Client: The target is a HIT domain-containing protein from Eubacteriales.

Target sequence: MADPCKFCEDASLRPDMVEVGPVPGGVLYLHRDQTHSGRLLLASRRHVKKVTDLSFQEYRELMDSVYRAAQAVTDLLHPDKINYLIFGDTGAHLHIHIVPKYRDGKDWGKVFLTDEPTPVLLPDAEYLSLRAGLRRRLGLESNQEGFSWAIF

Starting minibinder sequence: NSELSKEDMERVDELISMVKKYKEGRLKGEDIKKLRKMLREMDEKGIIFDPEEREEFKEIIEGR

Computed backbone of the complex, before any changes:
Amino acid sequence: MADPCKFCEDASLRPDMVEVGPVPGGVLYLHRDQTHSGRLLLASRRHVKKVTDLSFQEYRELMDSVYRAAQAVTDLLHPDKINYLIFGDTGAHLHIHIVPKYRDGKDWGKVFLTDEPTPVLLPDAEYLSLRAGLRRRLGLESNQEGFSWAIF
Amino acid sequence: NSELSKEDMERVDELISMVKKYKEGRLKGEDIKKLRKMLREMDEKGIIFDPEEREEFKEIIEGR
Repeated sequence: MADPCKFCEDASLRPDMVEVGPVPGGVLYLHRDQTHSGRLLLASRRHVKKVTDLSFQEYRELMDSVYRAAQAVTDLLHPDKINYLIFGDTGAHLHIHIVPKYRDGKDWGKVFLTDEPTPVLLPDAEYLSLRAGLRRRLGLESNQEGFSWAIF
Repeated sequence: NSELSKEDMERVDELISMVKKYKEGRLKGEDIKKLRKMLREMDEKGIIFDPEEREEFKEIIEGR
């Protein structure tokens, strides 16, 4: 029996992440720590440990989605650069950090550090706004026909 | 601190879908009224969209 995986469980309200939505090859999340504004995680759809556990087609889809996520966050937040990192020495599920950086911001010119001792947490409204802006730019709108707000 | 709810995320997702339908001319009169109500509620909750989206939503609310 496998241990629970935070990326495989339906945990859209995890304390460390806010789910943005499914994308080709994986699932996109906002990291709750927004020290680097717009910081995202892109988890592989399939539970694999390493990049080389993906088929080449799965890899291409995942990397295409990295590019699309980077475009969305660039259009939304206008970072000066984006850093892309794949660690996972101790992680059981492949994921990619997408870390926007700003010339006058933290860690410019330095290696991004994942464990910020004083994380920047946003008000709920700002997470909702970032999530909505990303979803619109990625084409992740709800397609539910006939859903009614008038049912009370 | 933060008590971001699944319900709030679902309402925002529905709202954005309705904005898309409105812009595509696929939204009926009663649903347009609901859309305007929901946009006002989001504004009252302090949900802030980028400047372009804020202007877009303002136009919908005002019927412009």

Consultant: All the structures and effects we discuss are computed predictions, plausible but not confirmed by measurement.

Client: With the starting binder as the template, what do Met9→Ile, Ile16→Tyr and Ile48→Phe do?

Consultant: They are predicted to weaken binding. In the template, Met9 lies against the target's Leu13, Leu128 and Arg131, Ile16 meets target Arg136, and Ile48 makes a backbone hydrogen bond to target Ser129. The edited binder cannot be placed reliably, so contacts cannot explain the loss.

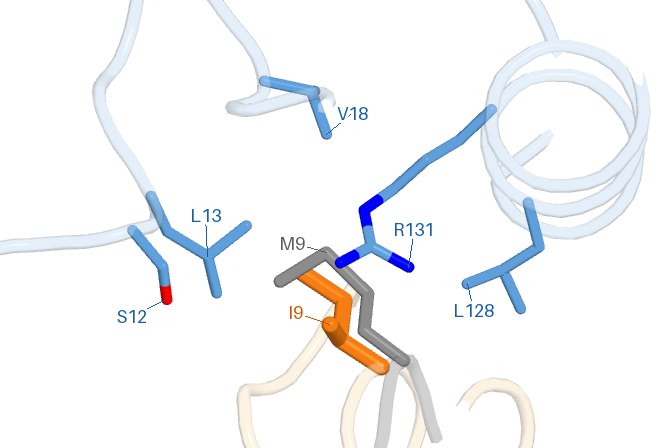
Binder Met9→Ile near target Leu13, Leu128 and Arg131, with the old side chain gray, the new one orange and target residues blue. Only one of the repeated predictions is pictured each time, with dashes for its possible hydrogen bonds; the text counts only contacts that most of the models share.

Client: What about Phe49→Tyr with Asp50→Glu?

Consultant: This pair is also predicted to weaken binding. The binder's loop residue Phe49 only grazes the target, while its neighbor Asp50 touches target Leu76 and forms a salt bridge with Arg137. Glutamate keeps the charge but adds length, which might misplace it, though this design has no dependable pose to check.

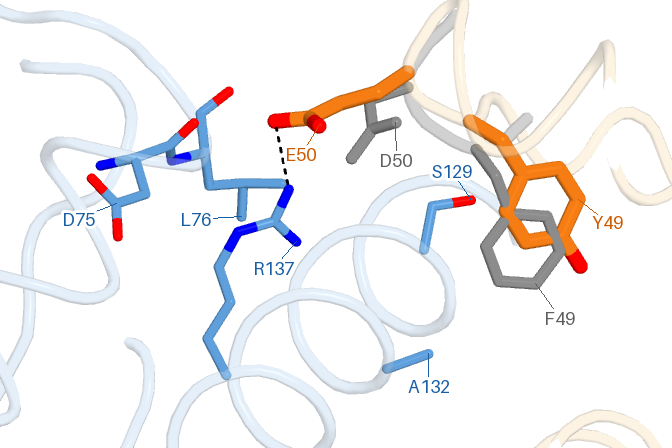
Binder Asp50→Glu and Phe49→Tyr near target Leu76, Ser129 and Arg137.

Client: And Ile16→Leu with Phe49→Leu?

Consultant: These are predicted to strengthen binding greatly, and the design becomes the template. In the binder's first helix, Leu16 keeps the contact with target Arg136 and adds Ala132 and Glu141. Leu49 makes only light contact. The binder shifts, and its Asp50 leaves target Leu76 and gains a salt bridge to Arg136. Leucine branches farther from the backbone than isoleucine and may fit this target helix better, but either edit could be responsible.

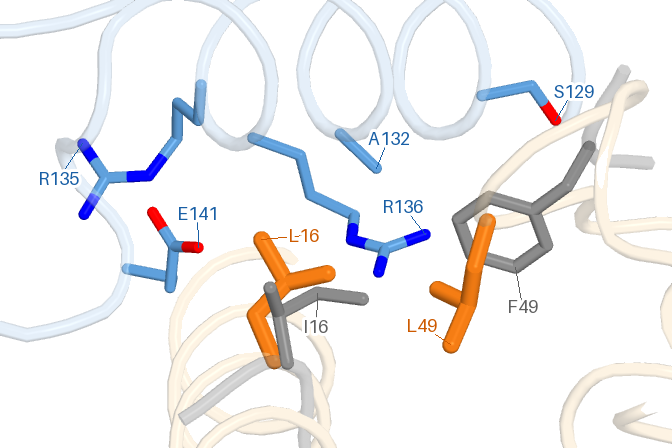
Binder Ile16→Leu and Phe49→Leu near target Ala132, Arg136 and Glu141.

Client: How do Lys20→Met and Ile47→Ala fare?

Consultant: They are predicted to weaken binding sharply. In the template, Lys20 rests on the target's Glu141 and Ser142, and Ile47 on its Ala125 and Leu128. The binder now sits differently, with Met20 against target Ser37 and Leu122. Trimming residue 47 to a methyl group may remove a hydrophobic anchor.

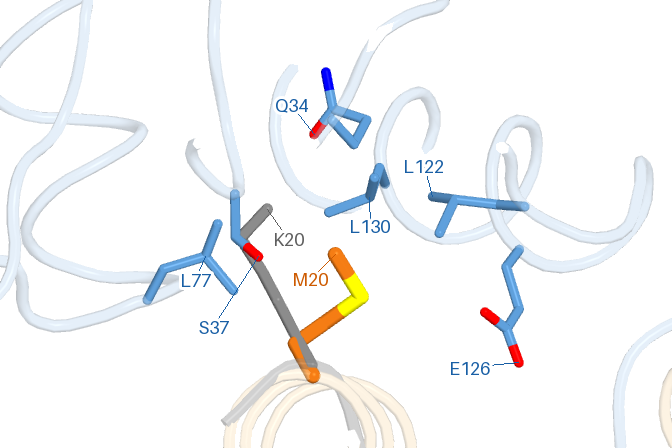
Binder Lys20→Met near target Ser37 and Leu122, with the old binder laid onto the new pose.

Client: Suppose we combine Met9→Phe, Ile48→Phe and Leu49→Phe.

Consultant: Predicted binding is about the same, so the template stays. Binder Phe9 keeps methionine's contacts with target Leu128 and Arg131 and also reaches Leu13 and Val18. Binder residue 48 still bonds to target Ser129 through its backbone, which needs no particular side chain, and Phe49 only brushes that serine. Wider contact brings no net gain here.

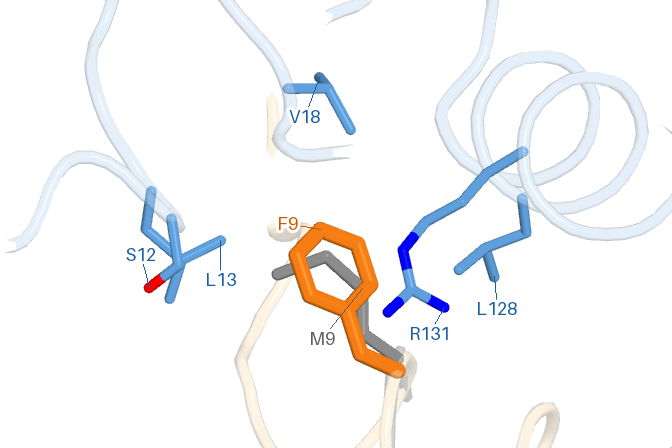
Binder Met9→Phe near target Leu13, Val18, Leu128 and Arg131.

Client: What follows from Ser2→Val, Asp8→Ser and Ile47→Val?

Consultant: The edits are predicted to strengthen binding, giving a new template. Binder Ser2 hardly reaches target Arg32, whereas Val2 settles on the target's Ala125 and Leu128. Ser8 and Val47 keep their predecessors' contacts with that patch. As the binder shifts, its Leu4 and Met9 pick up target Leu13. Better coverage of nonpolar surface may explain the gain, though no edit is isolated.

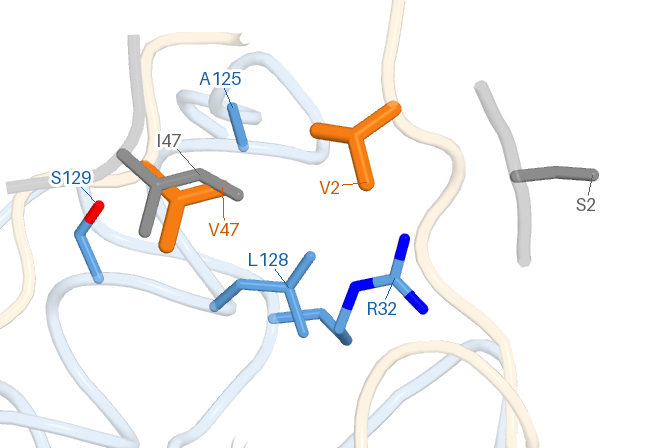
Binder Ile47→Val and Ser2→Val near target Arg32, Ala125 and Leu128.

Client: What about Lys20→Glu with Val47→Ile?

Consultant: Together they are predicted to weaken binding. Binder Lys20 has no stable partner in this template, and Glu20 gains a salt bridge to target Arg136. However, binder Leu16 loses target Glu141, and Ile47 trades target Ala125 for Phe152. The new charge pair may not repay the altered packing.

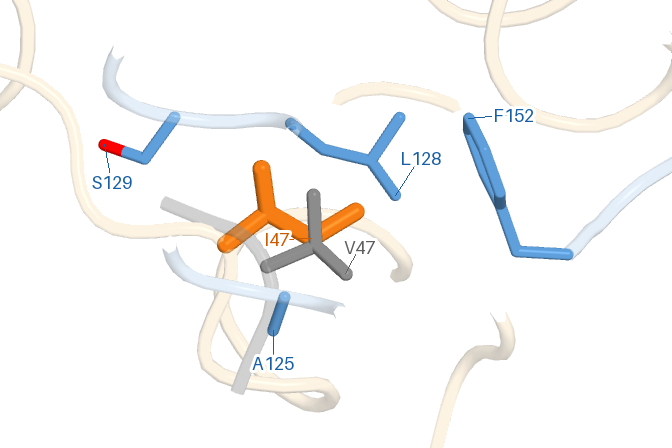
Binder Val47→Ile near target Ala125, Leu128 and Phe152.

Client: And Leu16→Gln, Lys20→Met and Val47→Ile?

Consultant: That set is predicted to weaken binding severely, and no trustworthy pose emerges. Glutamine puts a polar amide where binder Leu16 meets target Ala132, Arg136 and Glu141. That could be costly, but the other two edits also appear in earlier designs that fare poorly.

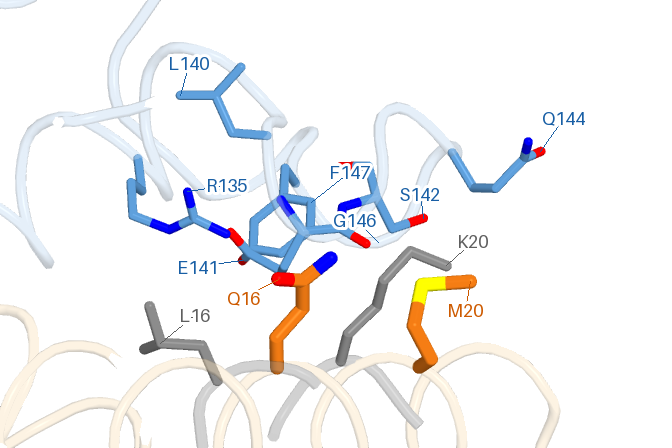
Binder Leu16→Gln and Lys20→Met laid onto the earlier pose, near target Arg135, Glu141 and Ser142.

Client: What do Leu39→Ile and Glu53→Met do?

Consultant: They are predicted to strengthen binding, and both enter the template. Binder residue 39, in the second helix, has no lasting target contact either way. In the third helix, Met53 gives up glutamate's salt bridge to target Arg136 and instead lies against that arginine and Ala132. Arginine's hydrocarbon stem can accept a nonpolar neighbor, which may be the benefit. The pose also shifts, and the backbone bond to target Ser129 from binder Ile48 gives way to one from Val47.

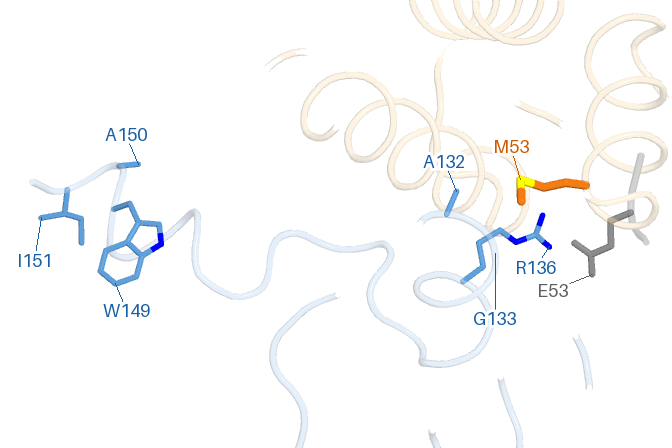
Binder Glu53→Met near target Ala132, Gly133 and Arg136.

Client: How about Met9→Tyr with Gly46→Asp?

Consultant: These are predicted to weaken binding substantially. Binder Tyr9 keeps methionine's partners and adds a hydrogen bond to the backbone of target Ser12, while Asp46, like glycine, skims target Ala125. Elsewhere, binder Leu16 loses target Arg136, and Val47 loses target Leu128. Either the larger ring or the loss of a flexible loop glycine could disturb that packing.

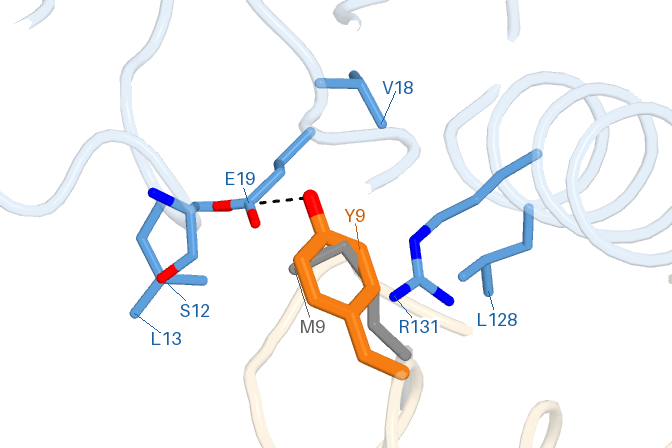
Binder Met9→Tyr near target Ser12, Val18, Leu128 and Arg131.

Client: What happens with Ser5→Val, Met9→Trp and Met53→Ser?

Consultant: Binding is predicted to weaken greatly. Binder Val5 makes only glancing contact, and Trp9 gains target Val18 but loses Leu128. Binder Ser53 hydrogen-bonds to target Arg136 but lacks methionine's packing against Ala132. Lost nonpolar contact at both sites is a plausible cause.

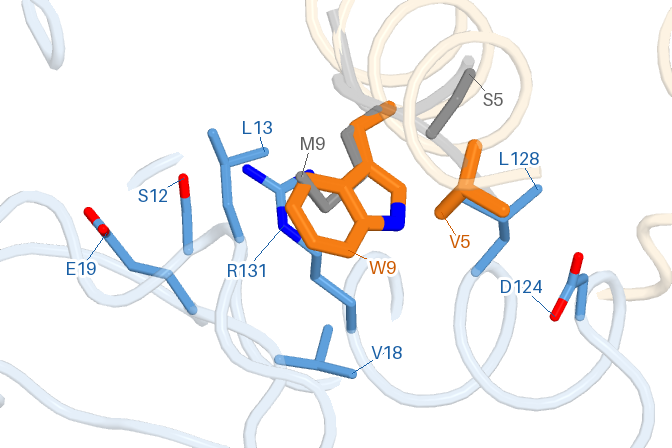
Binder Met9→Trp and Ser5→Val near target Val18, Asp124 and Leu128.

Client: And Leu4→Trp, Met9→Glu and Leu16→Glu?

Consultant: They too are predicted to weaken binding greatly. The template's Leu4 nestles among target Leu13, Val18, Asp124, Tyr127 and Leu128. Tryptophan may crowd that site, while the glutamates bring charge to positions that pack with nonpolar side chains. Without a reliable pose, this remains inference.

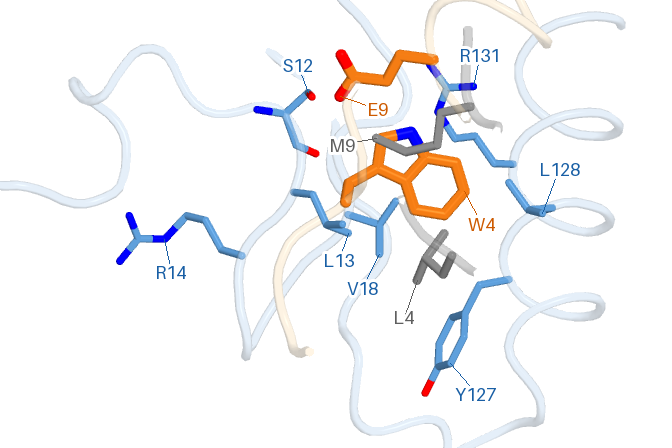
Binder Leu4→Trp and Met9→Glu laid onto the earlier pose, near target Leu13, Val18, Tyr127 and Leu128.

Client: What of Leu16→Pro, Leu49→Gln and Glu56→Asp?

Consultant: This combination is predicted to weaken binding severely, leaving the binder's placement uncertain. Proline lacks the backbone hydrogen a helix needs and may distort the first helix. The other edits could disturb binder Leu49's packing against target Glu126 and Ser129, and Glu56's salt bridge to target Arg136, since aspartate is shorter.

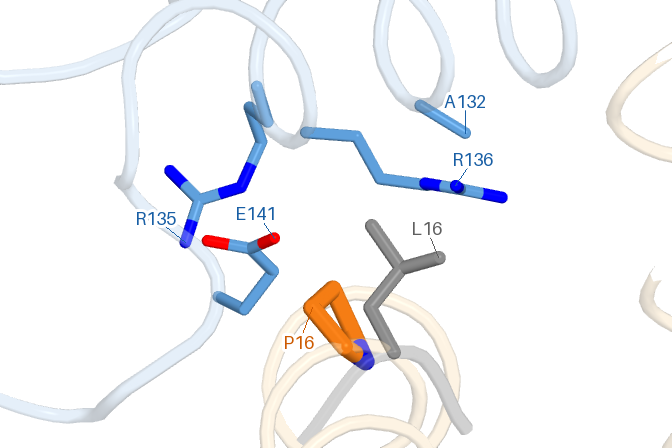
Binder Leu16→Pro laid onto the earlier pose, near target Ala132, Arg136 and Glu141.

Client: How do Met9→Ile and Leu16→Tyr compare with the template?

Consultant: They are predicted to weaken binding. Binder Ile9 only brushes target Ser12, Leu128 and Arg131, where methionine sits snugly. Tyr16 keeps target Ala132 but loses Arg136 and Glu141. Shape seems to matter at these positions as well as hydrophobicity.

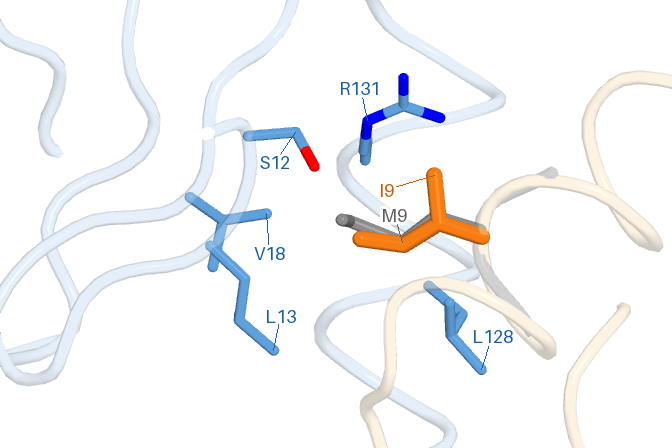
Binder Met9→Ile near target Ser12, Leu128 and Arg131.

Client: What about Glu3→Asn with Met53→Gln?

Consultant: The pair is predicted to weaken binding sharply. Binder residue 3 stays at the fringe of the interface. Gln53 still meets target Arg136 but not Ala132, and binder Leu16 loses that arginine. Glutamine is close to methionine in size, so this suggests that position 53 benefits from being nonpolar, although Asn3 may contribute.

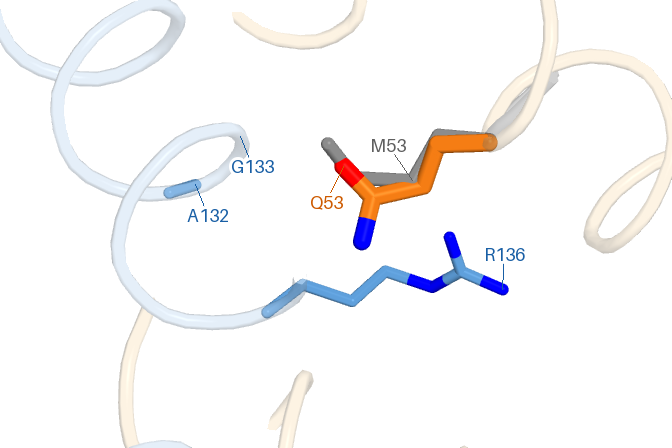
Binder Met53→Gln near target Ala132, Gly133 and Arg136.

Client: And Leu4→Tyr with Glu56→Thr?

Consultant: Binding is predicted to weaken a great deal. Binder Tyr4 reaches target Arg32 and hydrogen-bonds to the backbone of Glu19, but gives up Leu13 and Tyr127. Thr56, short and neutral, loses the salt bridge to target Arg136. Binder Asp50 and Glu52 now pair with that arginine, apparently without making up for the losses.

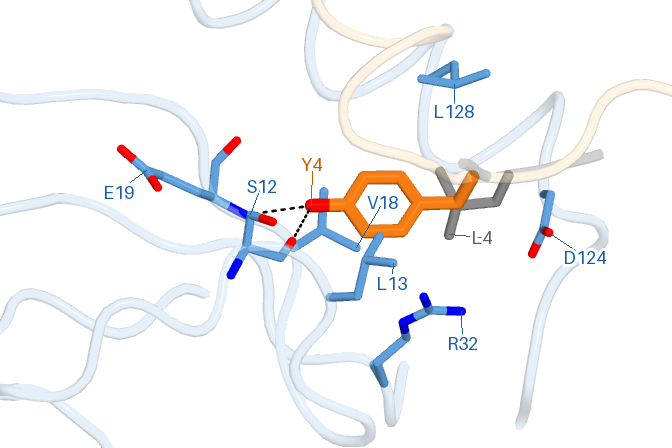
Binder Leu4→Tyr near target Leu13, Val18, Glu19 and Arg32.

Client: What do Ser5→Tyr and Ser8→Trp do?

Consultant: They are predicted to weaken binding substantially. Binder Ser5 scarcely contacts the target, whereas Tyr5 lies on its Val18, Asp124 and Leu128. Trp8, like serine, touches target Leu128. However, binder Val2 loses target Ala125 and Leu128, and Leu4 loses its backbone bond to target Asp124. The bulky rings appear to displace the binder's N-terminal segment.

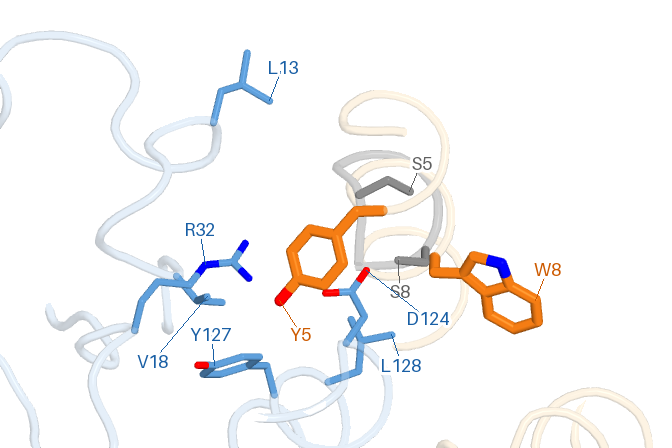
Binder Ser5→Tyr and Ser8→Trp near target Val18, Asp124 and Leu128.

Client: Which design is best overall?

Consultant: The template carrying Ser2→Val, Asp8→Ser, Ile16→Leu, Leu39→Ile, Ile47→Val, Phe49→Leu and Glu53→Met. It is predicted to bind far more strongly than the starting binder, with a confidently modelled interface.

Its sequence is: NVELSKESMERVDELLSMVKKYKEGRLKGEDIKKLRKMIREMDEKGVILDPEMREEFKEIIEGR

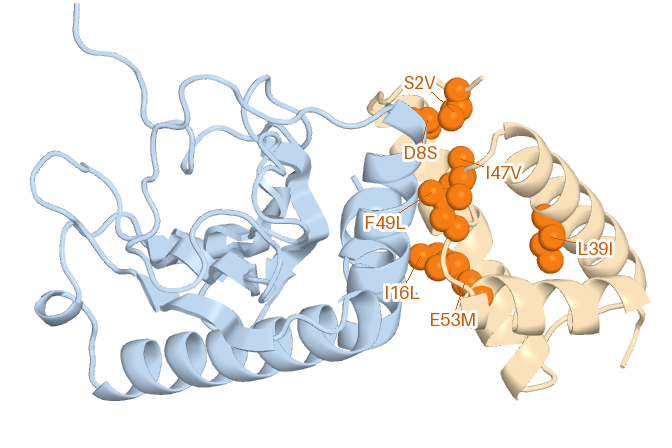
The whole final complex, with the target pale blue, the binder pale orange and side chains that differ from the start as orange spheres.

Client: So what does this target want from a binder?

Consultant: The predictions favor nonpolar side chains of moderate size on two patches. Around target Leu128, these are the binder's Val2, Leu4, Met9 and Val47, with a small Ser8 alongside; Phe9 is tolerated in one combination. Around target Ala132 and Arg136, they are binder Leu16 and Met53. Between the patches, the backbones of binder Val47 and Leu49 hydrogen-bond to target Ser129.

Acidic binder residues pair with the target's arginines: Asp13 with Arg131 and Arg135, Asp50 and Glu52 with Arg137, and Glu56 with Arg136.

The predictions disfavor designs with large rings at binder positions 4, 5 and 8, polar residues at 16 or 53, proline at 16, or alanine at 47. New hydrogen bonds and salt bridges often fail to offset lost packing. Because every design combines edits, each of these single-position preferences is an inference.